User: What surface does this binder cover on its target, a DUF2750 domain-containing protein from Gammaproteobacteria?

Target: MPYVMNEKQFESVQSLDSNARFQHFVSKIADWEQLWTVKNDEGWLVPVAPEGFEYFPVWPHPEYAQKITDLNFPGHKAEEISLQEFLSHWLPLLQYDDVKVAVFPNREWTFWCIEADDLMAELVEEMRQYE

Starting binder: SEEEALEEALARLEAILERYKDAVEELSEEDREEFEALVEEAREAIRNAPAKEKRKVVKEYKRLIAKFLYDRLGRVALHLNQ

In silico complex, binder last:
Amino acid sequence: MPYVMNEKQFESVQSLDSNARFQHFVSKIADWEQLWTVKNDEGWLVPVAPEGFEYFPVWPHPEYAQKITDLNFPGHKAEEISLQEFLSHWLPLLQYDDVKVAVFPNREWTFWCIEADDLMAELVEEMRQYE
Amino acid sequence: SEEEALEEALARLEAILERYKDAVEELSEEDREEFEALVEEAREAIRNAPAKEKRKVVKEYKRLIAKFLYDRLGRVALHLNQ
């Protein structure tokens, strides 16, 4: 179950700059142990950036994932990834395939771009606060 | 070995190309010819690179190939089947 979020909270966080949205993402997923991306019948969305890198978009809540992707890459559905699956399967896979992580794209499709191994390190450090 | 490094690097390039095949099918005939030339350039660069550098060359050409597709097609969406 995602955390409870109303329209005002959605708009407030969506309006933050990309670094602030990144920090919010790290905090939320370390706390709630869940994150979302999007997929369709062809698989999990991996767009190409104008610089020529591939990236995997992630959000801390399905409402962000769904509504923002509907504007930018329609035809996808929000899909939950547990934090455990993210750390043990997804981040290693993304790093091996040289796919960056696009943390919390907003409506204008701006995001904090980070290597999967670096995001792993950030998450491990954040999770220590809850031990 | 040199042989193992070459086979691995070429296989990785082919896996990348398989991921992009739907995007390649959207190219015009002229752009597809340029794309095929770029891919052949990548294969030759992989063959010529020292064994320990071949993976880096694949990574460099992946970026060039992806950028080529973005420049010609605009918004490019790939999908992982995991």
């Amino acid at each position: 179950m995602p955390y409870v979020m109303n329209e005002k909270q959605f708009e407030s966080v969506q309006s933050l700059d990309s670094n602030a949205r990144f920090q919010h993402f790290v905090s939320k997923i370390a706390d709630w142990e869940q994150l979302w991306t999007v997929k369709n019948d062809e698989g999990w969305l991996v767009p190409v950036a104008p610089e020529g890198f591939e990236y995997f978009p992630v959000w801390p809540h399905p409402e962000y994932a769904q509504k923002i992707t509907d504007l930018n890459f329609p035809g996808h559905k929000a899909e939950e990834i547990s934090l455990q699956e993210f750390l043990s399967h997804w981040l290693p896979l993304l790093q091996y395939d040289d796919v960056k992580v696009a943390v919390f794209p907003n409506r204008e499709w701006t995001f904090w771009c980070i290597e999967a191994d670096d995001l792993m390190a950030e998450l491990v450090e954040e999770m220590r606060q809850y031990e | 070995s040199e042989e193992e490094a070459l086979e691995e690097a070429l296989a990785r390039l082919e896996a990348i190309l398989e991921r992009y095949k739907d995007a390649v099918e959207e190219l015009s005939e002229e752009d597809r010819e340029e794309f095929e030339a770029l891919v052949e350039e990548a294969r030759e660069a992989i063959r010529n690179a020292p064994a320990k550098e071949k993976r880096k060359v694949v990574k460099e050409y992946k970026r060039l190939i992806a950028k080529f597709l973005y420049d010609r097609l605009g918004r490019v969406a790939l999908h992982l089947n995991q």

Model: The 82-residue minibinder lays a short strand along the target's Trp44 to Val48, while its first and third helices face acidic patches around the target's Glu54 and Asp98. All structures and binding effects here are computed, not measured.

User: With glutamate in place of the binder's Lys62 and methionine in place of Leu80, how does binding compare?

Model: It is predicted to be far worse, and the start remains the best design so far. Lys62 forms a salt bridge with the target's Glu54, and Leu80 rests on the target's Val46. This design has no reliable pose; charge repulsion is a plausible but unisolated cause.

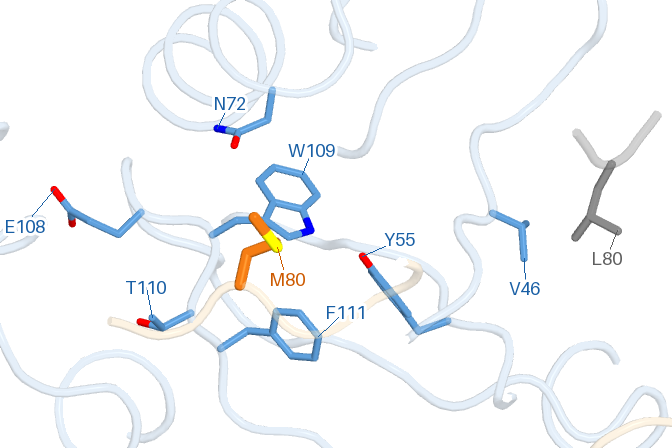
Methionine in place of Leu80, overlaid on the earlier pose near the target's Val46, with old side chains gray, new ones orange and target residues blue. Throughout, dashed lines are the polar contacts of just the one model drawn; a bond that most other predictions lack is treated as absent in the text.

User: True or false: arginine in place of Lys67 with phenylalanine in place of His79 favors binding.

Model: False; the prediction is worse. Arginine loses Lys67's hydrogen bond to the target's Pro50 backbone. Phenylalanine keeps a ring but cannot make His79's hydrogen bonds to the target's Asn40, Glu42 and His76. Either loss could matter.

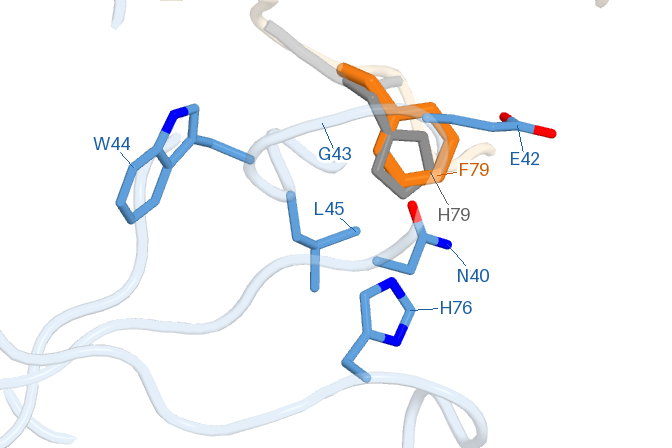
Phenylalanine in place of His79, beside the target's Asn40, Glu42 and His76.

User: Would threonine in place of Lys67, alone, outperform the start?

Model: No, it is expected to underperform. Threonine only brushes the target's Pro50 to Gly52, and the backbone hydrogen bond is gone. Lysine's reach and amino group probably suit this loop.

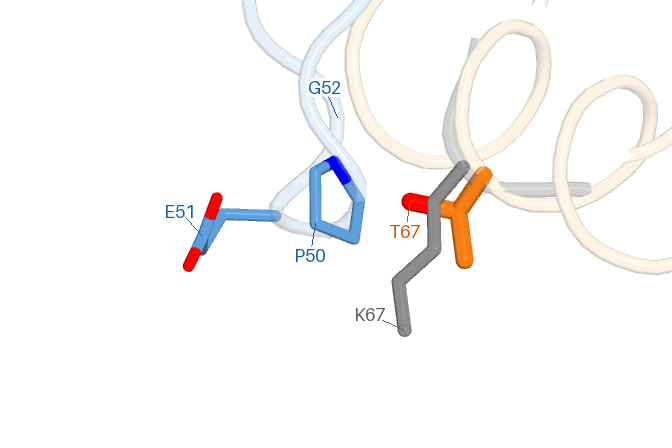
Threonine in place of Lys67, beside the target's Pro50, Glu51 and Gly52.

User: Should I prioritize isoleucine in place of Arg63?

Model: There is no particular reason to; predicted binding is about unchanged. Arginine lies against the target's Gly52, which isoleucine merely grazes, so that contact seems dispensable.

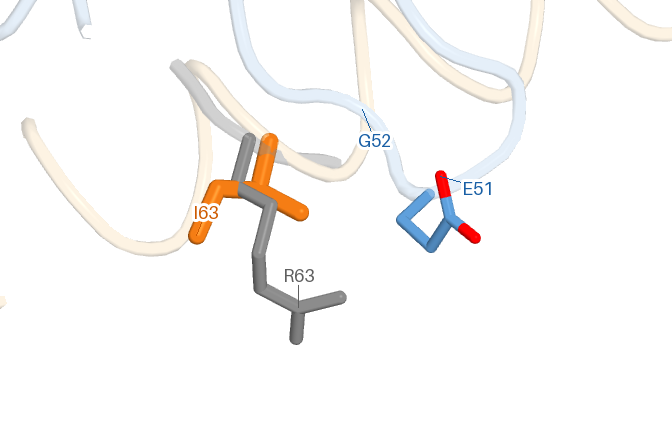
Isoleucine in place of Arg63, near the target's Glu51 and Gly52.

User: Does histidine in place of Tyr70 make a tighter or looser binder?

Model: Tighter, by prediction, and this becomes the best design so far. Tyrosine spans the target's Val48 to Pro50, while histidine rests only on Pro50. The binder's Tyr20 and Lys67 now meet the target's Val48 and Glu51, but they also do so in the neutral Arg63 replacement, so the contacts leave the gain unexplained.

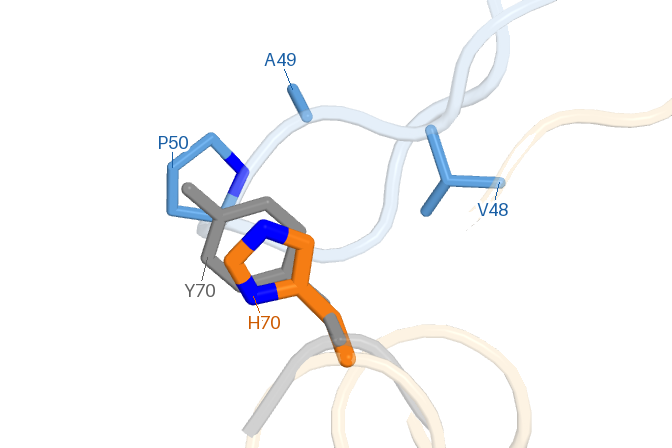
Histidine in place of Tyr70, beside the target's Val48, Ala49 and Pro50.

User: Will phenylalanine in place of the binder's Arg55 engage the target more strongly?

Model: No, less strongly, as modelled. Neither side chain holds a lasting contact, so the cause is unclear. The binder's Lys62 does lose a salt bridge to the target's Asp98, hinting at an indirect effect.

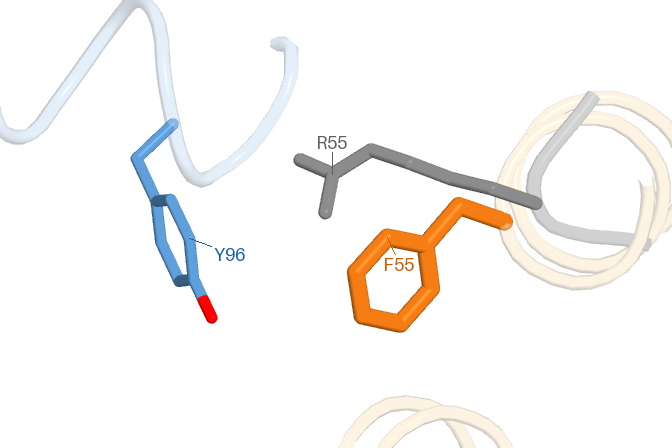
Phenylalanine in place of Arg55, near the target's Tyr96.

User: How does the binder fare with phenylalanine in place of Arg12 and leucine in place of Ala66?

Model: Its predicted binding is comparable, so neither is kept. Arg12 only skims the target's Tyr96, and phenylalanine stays clear. Leucine extends alanine's contact with the target's Gly52 to Val48 and Glu54, without net benefit in this pairing.

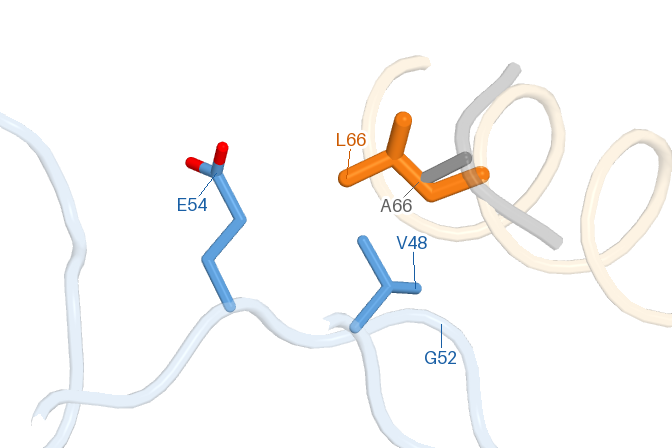
Leucine in place of Ala66, among the target's Val48, Gly52 and Glu54.

User: True or false: arginine in place of Tyr20 with methionine in place of Ala77 favors binding.

Model: False; computed binding is far worse. Arginine trades Tyr20's hydrogen bond to the target's Glu54 for a salt bridge, and leaves the target's Val48. Methionine meets the target's Leu45 and Phe73, whereas alanine sits on Pro47. Its bulk may disturb the binder's strand, but the effects cannot be separated.

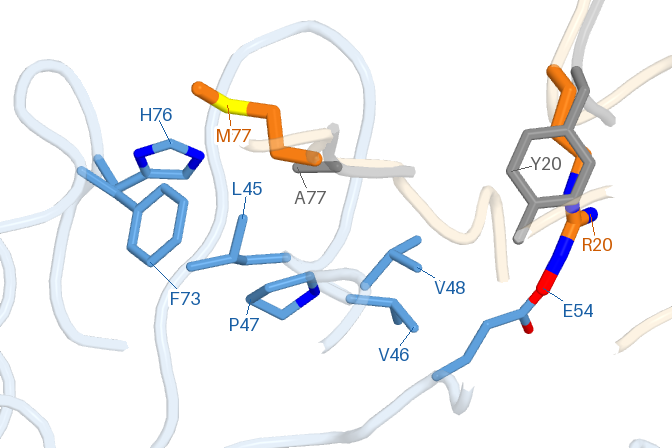
Arginine in place of Tyr20 and methionine in place of Ala77, with the target's Leu45, Pro47, Glu54 and Phe73.

User: Would proline in place of Arg12 with phenylalanine in place of Leu80 outperform the best design so far?

Model: No, it is predicted to underperform badly. Phenylalanine keeps leucine's strand pairing and Val46 contact on the target, and also reaches Leu94 and Val99. Yet the binder's Lys62 loses its salt bridges. Proline, which makes no contact, may disrupt the first helix, or the ring may be too bulky.

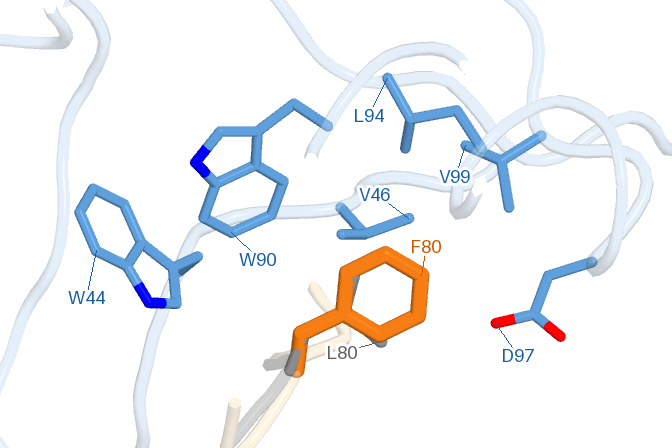
Phenylalanine in place of Leu80, among the target's Trp44, Val46, Leu94 and Val99.

User: Should I prioritize glutamate in place of Lys62 with alanine in place of Asp71?

Model: No, predicted binding falls steeply. Lys62 bridges to the target's Glu54 and Asp98 and hydrogen-bonds to the Asp97 and Asp98 backbone. Glutamate gives up all this and puts negative charge beside Glu54. Asp71 only brushes the target's Pro50, so the charge reversal, shared with the first design, is the likelier cause.

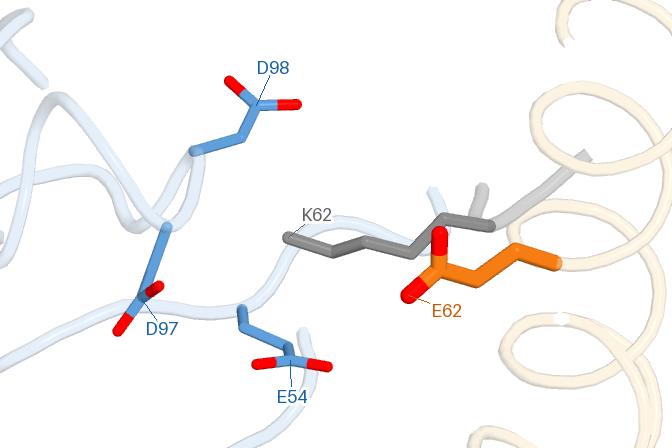
Glutamate in place of Lys62, facing the target's Glu54, Asp97 and Asp98.

User: Is the binder tighter or looser with lysine in place of Asp22 and histidine in place of Ala23?

Model: It is modelled as tighter, and both carry forward in the best design so far. Neither original residue holds a contact, nor does the histidine. Lysine adds a salt bridge to the target's Glu42, a plausible reason, though it is never tried alone.

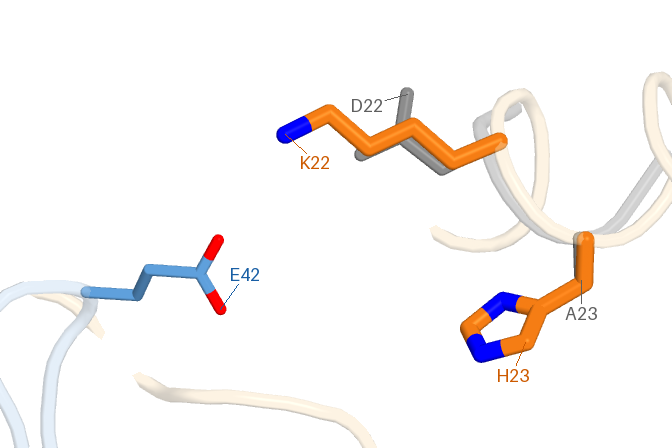
Lysine in place of Asp22 and histidine in place of Ala23, near the target's Glu42.

User: Will methionine in place of Tyr20 engage the target more strongly?

Model: No, about as strongly in the prediction, so tyrosine stays. Methionine gives up the contacts with the target's Val48 and Glu54, while the binder's Glu8, Arg12 and Arg55 gain contacts with the target's Tyr96, perhaps compensating.

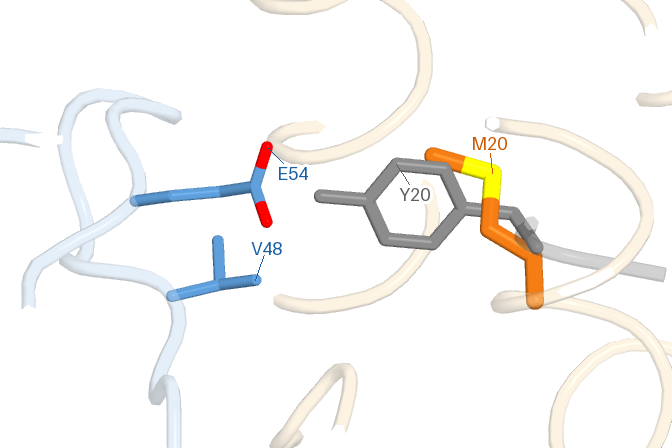
Methionine in place of Tyr20, near the target's Val48 and Glu54.

User: How does binding compare with arginine in place of Lys59 and glutamate in place of Gln82?

Model: It is predicted to be similar, and neither is kept. Arginine leans on the target's Asp98 as lysine does. Glutamate retains glutamine's contacts with the target's Trp90 and Leu93 and adds hydrogen bonds to His89 and Trp44, with no evident gain.

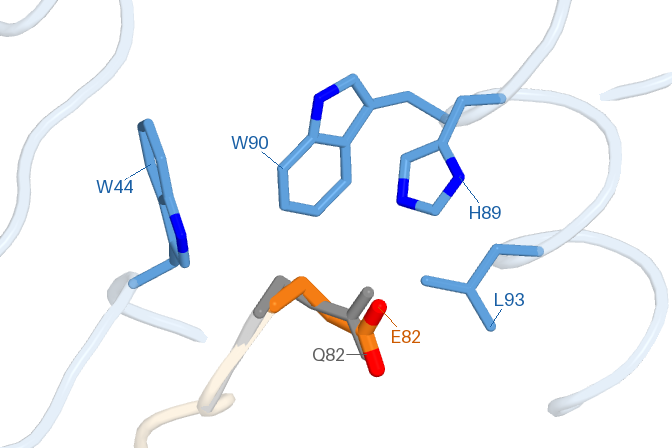
Glutamate in place of Gln82, among the target's Trp44, His89, Trp90 and Leu93.

User: True or false: aspartate in place of Lys59 with phenylalanine in place of Leu78 favors binding.

Model: True, as computed, making this the best design so far. Phenylalanine keeps leucine's backbone pairing with the target's Val46 and its contact with Glu54, and adds side-chain packing against Val46. Aspartate still touches the target's Asp98, despite their matching charges. The fuller hydrophobic fit seems the likelier benefit, but neither replacement is isolated.

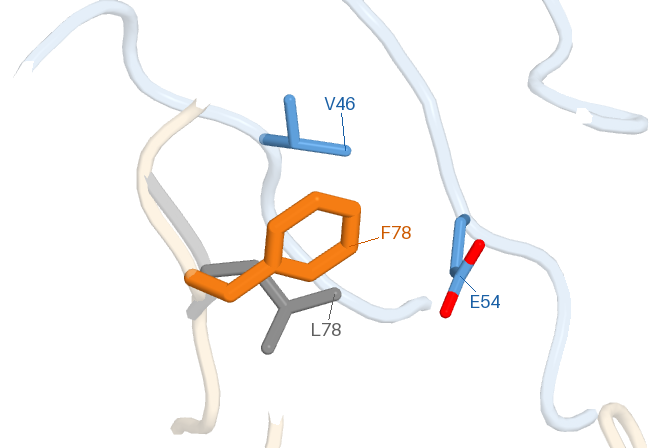
Phenylalanine in place of Leu78, against the target's Val46 and Glu54.

User: Would isoleucine in place of Arg19 with threonine in place of Arg55 outperform that design?

Model: No, it is expected to fall far short. Arg19 forms a salt bridge with the target's Glu54, and Arg55 now lies against the target's Tyr96, hydrogen-bonding to its backbone. Both shorter, uncharged replacements lose touch, suggesting that reach and positive charge matter.

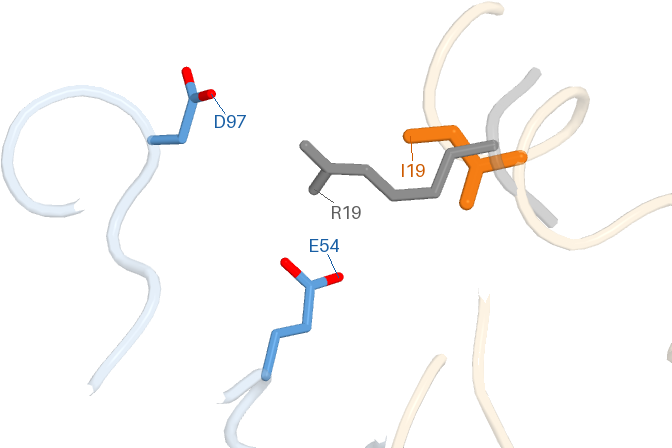
Isoleucine in place of Arg19, near the target's Glu54 and Asp97.

User: Should I prioritize aspartate in place of Tyr20 with threonine in place of His79?

Model: No, predicted binding drops sharply. Aspartate loses tyrosine's contacts and brings negative charge toward an acidic surface. Threonine touches the target's Glu42 and Gly43 but lacks histidine's hydrogen bonds. Methionine shows that Tyr20's contacts can be spared, so the new charge or the missing histidine is more suspect.

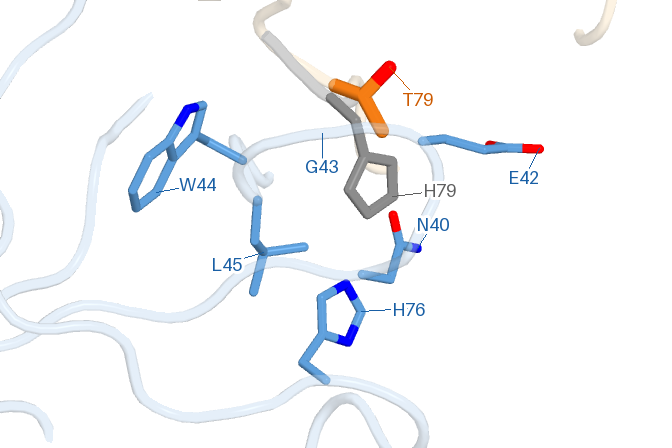
Threonine in place of His79, beside the target's Asn40, Glu42, Gly43 and His76.

User: Is the binder tighter or looser with isoleucine in place of Ala77 and glutamate in place of Leu80?

Model: Far looser, by prediction. Isoleucine meets the target's Val48, where alanine meets Pro47. Glutamate loses leucine's backbone pairing with the target's Trp44 and its packing against Trp44 and Val46. A charge probably suits this hydrophobic site poorly, though isoleucine may contribute.

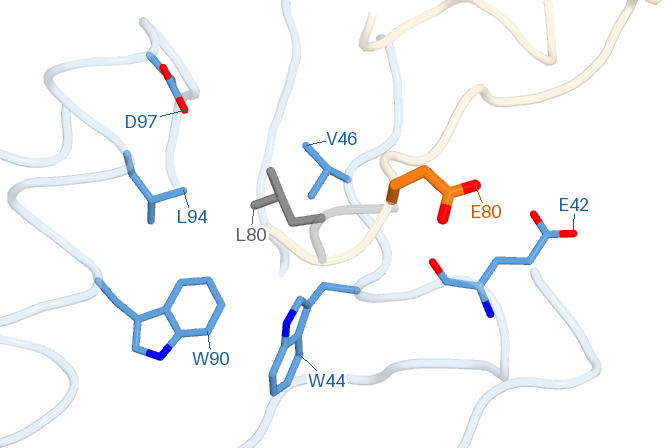
Glutamate in place of Leu80, near the target's Glu42, Trp44 and Val46.

User: Will asparagine in place of both Arg12 and Lys67 engage the target more strongly?

Model: No, much less strongly in the prediction, with no dependable pose. Beforehand, Arg12 hydrogen-bonds to the target's Tyr96 backbone and Lys67 lies along the target's Glu51. Shortening Lys67 fits the threonine result, but both replacements remove positive charge and either could contribute.

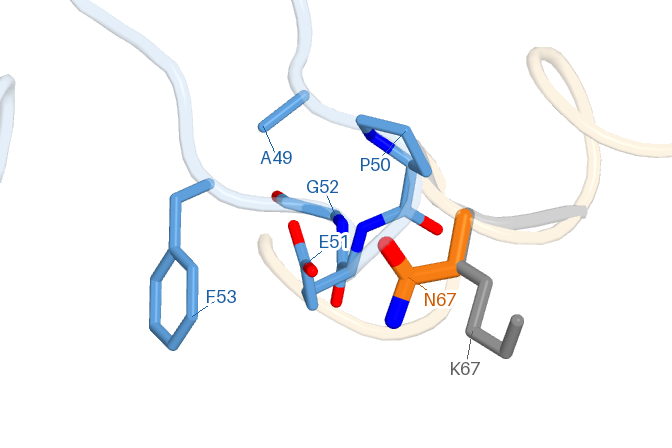
Asparagine in place of Lys67, overlaid on the earlier pose beside the target's Pro50, Glu51 and Gly52.

User: Which design is best overall?

Model: The one carrying Lys22, His23, Asp59, His70 and Phe78. It is predicted to bind far better than the start, with a confidently modelled interface.

Final binder: SEEEALEEALARLEAILERYKKHVEELSEEDREEFEALVEEAREAIRNAPAKEKRKVVDEYKRLIAKFLHDRLGRVAFHLNQ

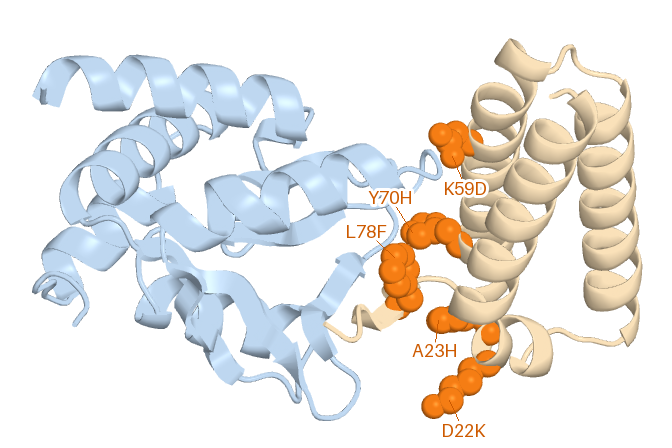
The final complex, with the target pale blue, the binder pale orange and side chains that differ from the start as orange spheres.

User: What does this target want from a binder?

Model: The predictions favor a strand whose Val76, Phe78 and Leu80 pair with the backbone of the target's Val48, Val46 and Trp44. Along it, they favor small Ala77, hydrophobic side chains at 78 and 80, and His79 for hydrogen bonds to the target's Asn40, Glu42 and His76.

On the binder's helices, they favor long, positive side chains: Lys62 and Arg19 at the target's Glu54, Lys22 at Glu42, Arg55 at Tyr96 and Lys67 at Glu51. Histidine is preferred to tyrosine at binder position 70, while 59, 63 and 82 appear more tolerant.

They argue against acids at binder positions 20, 62 and 80, bulk at 77, proline in the first helix, and giving up Arg55, Lys67 or His79. Most of these preferences come from paired replacements, so individual roles remain inferences.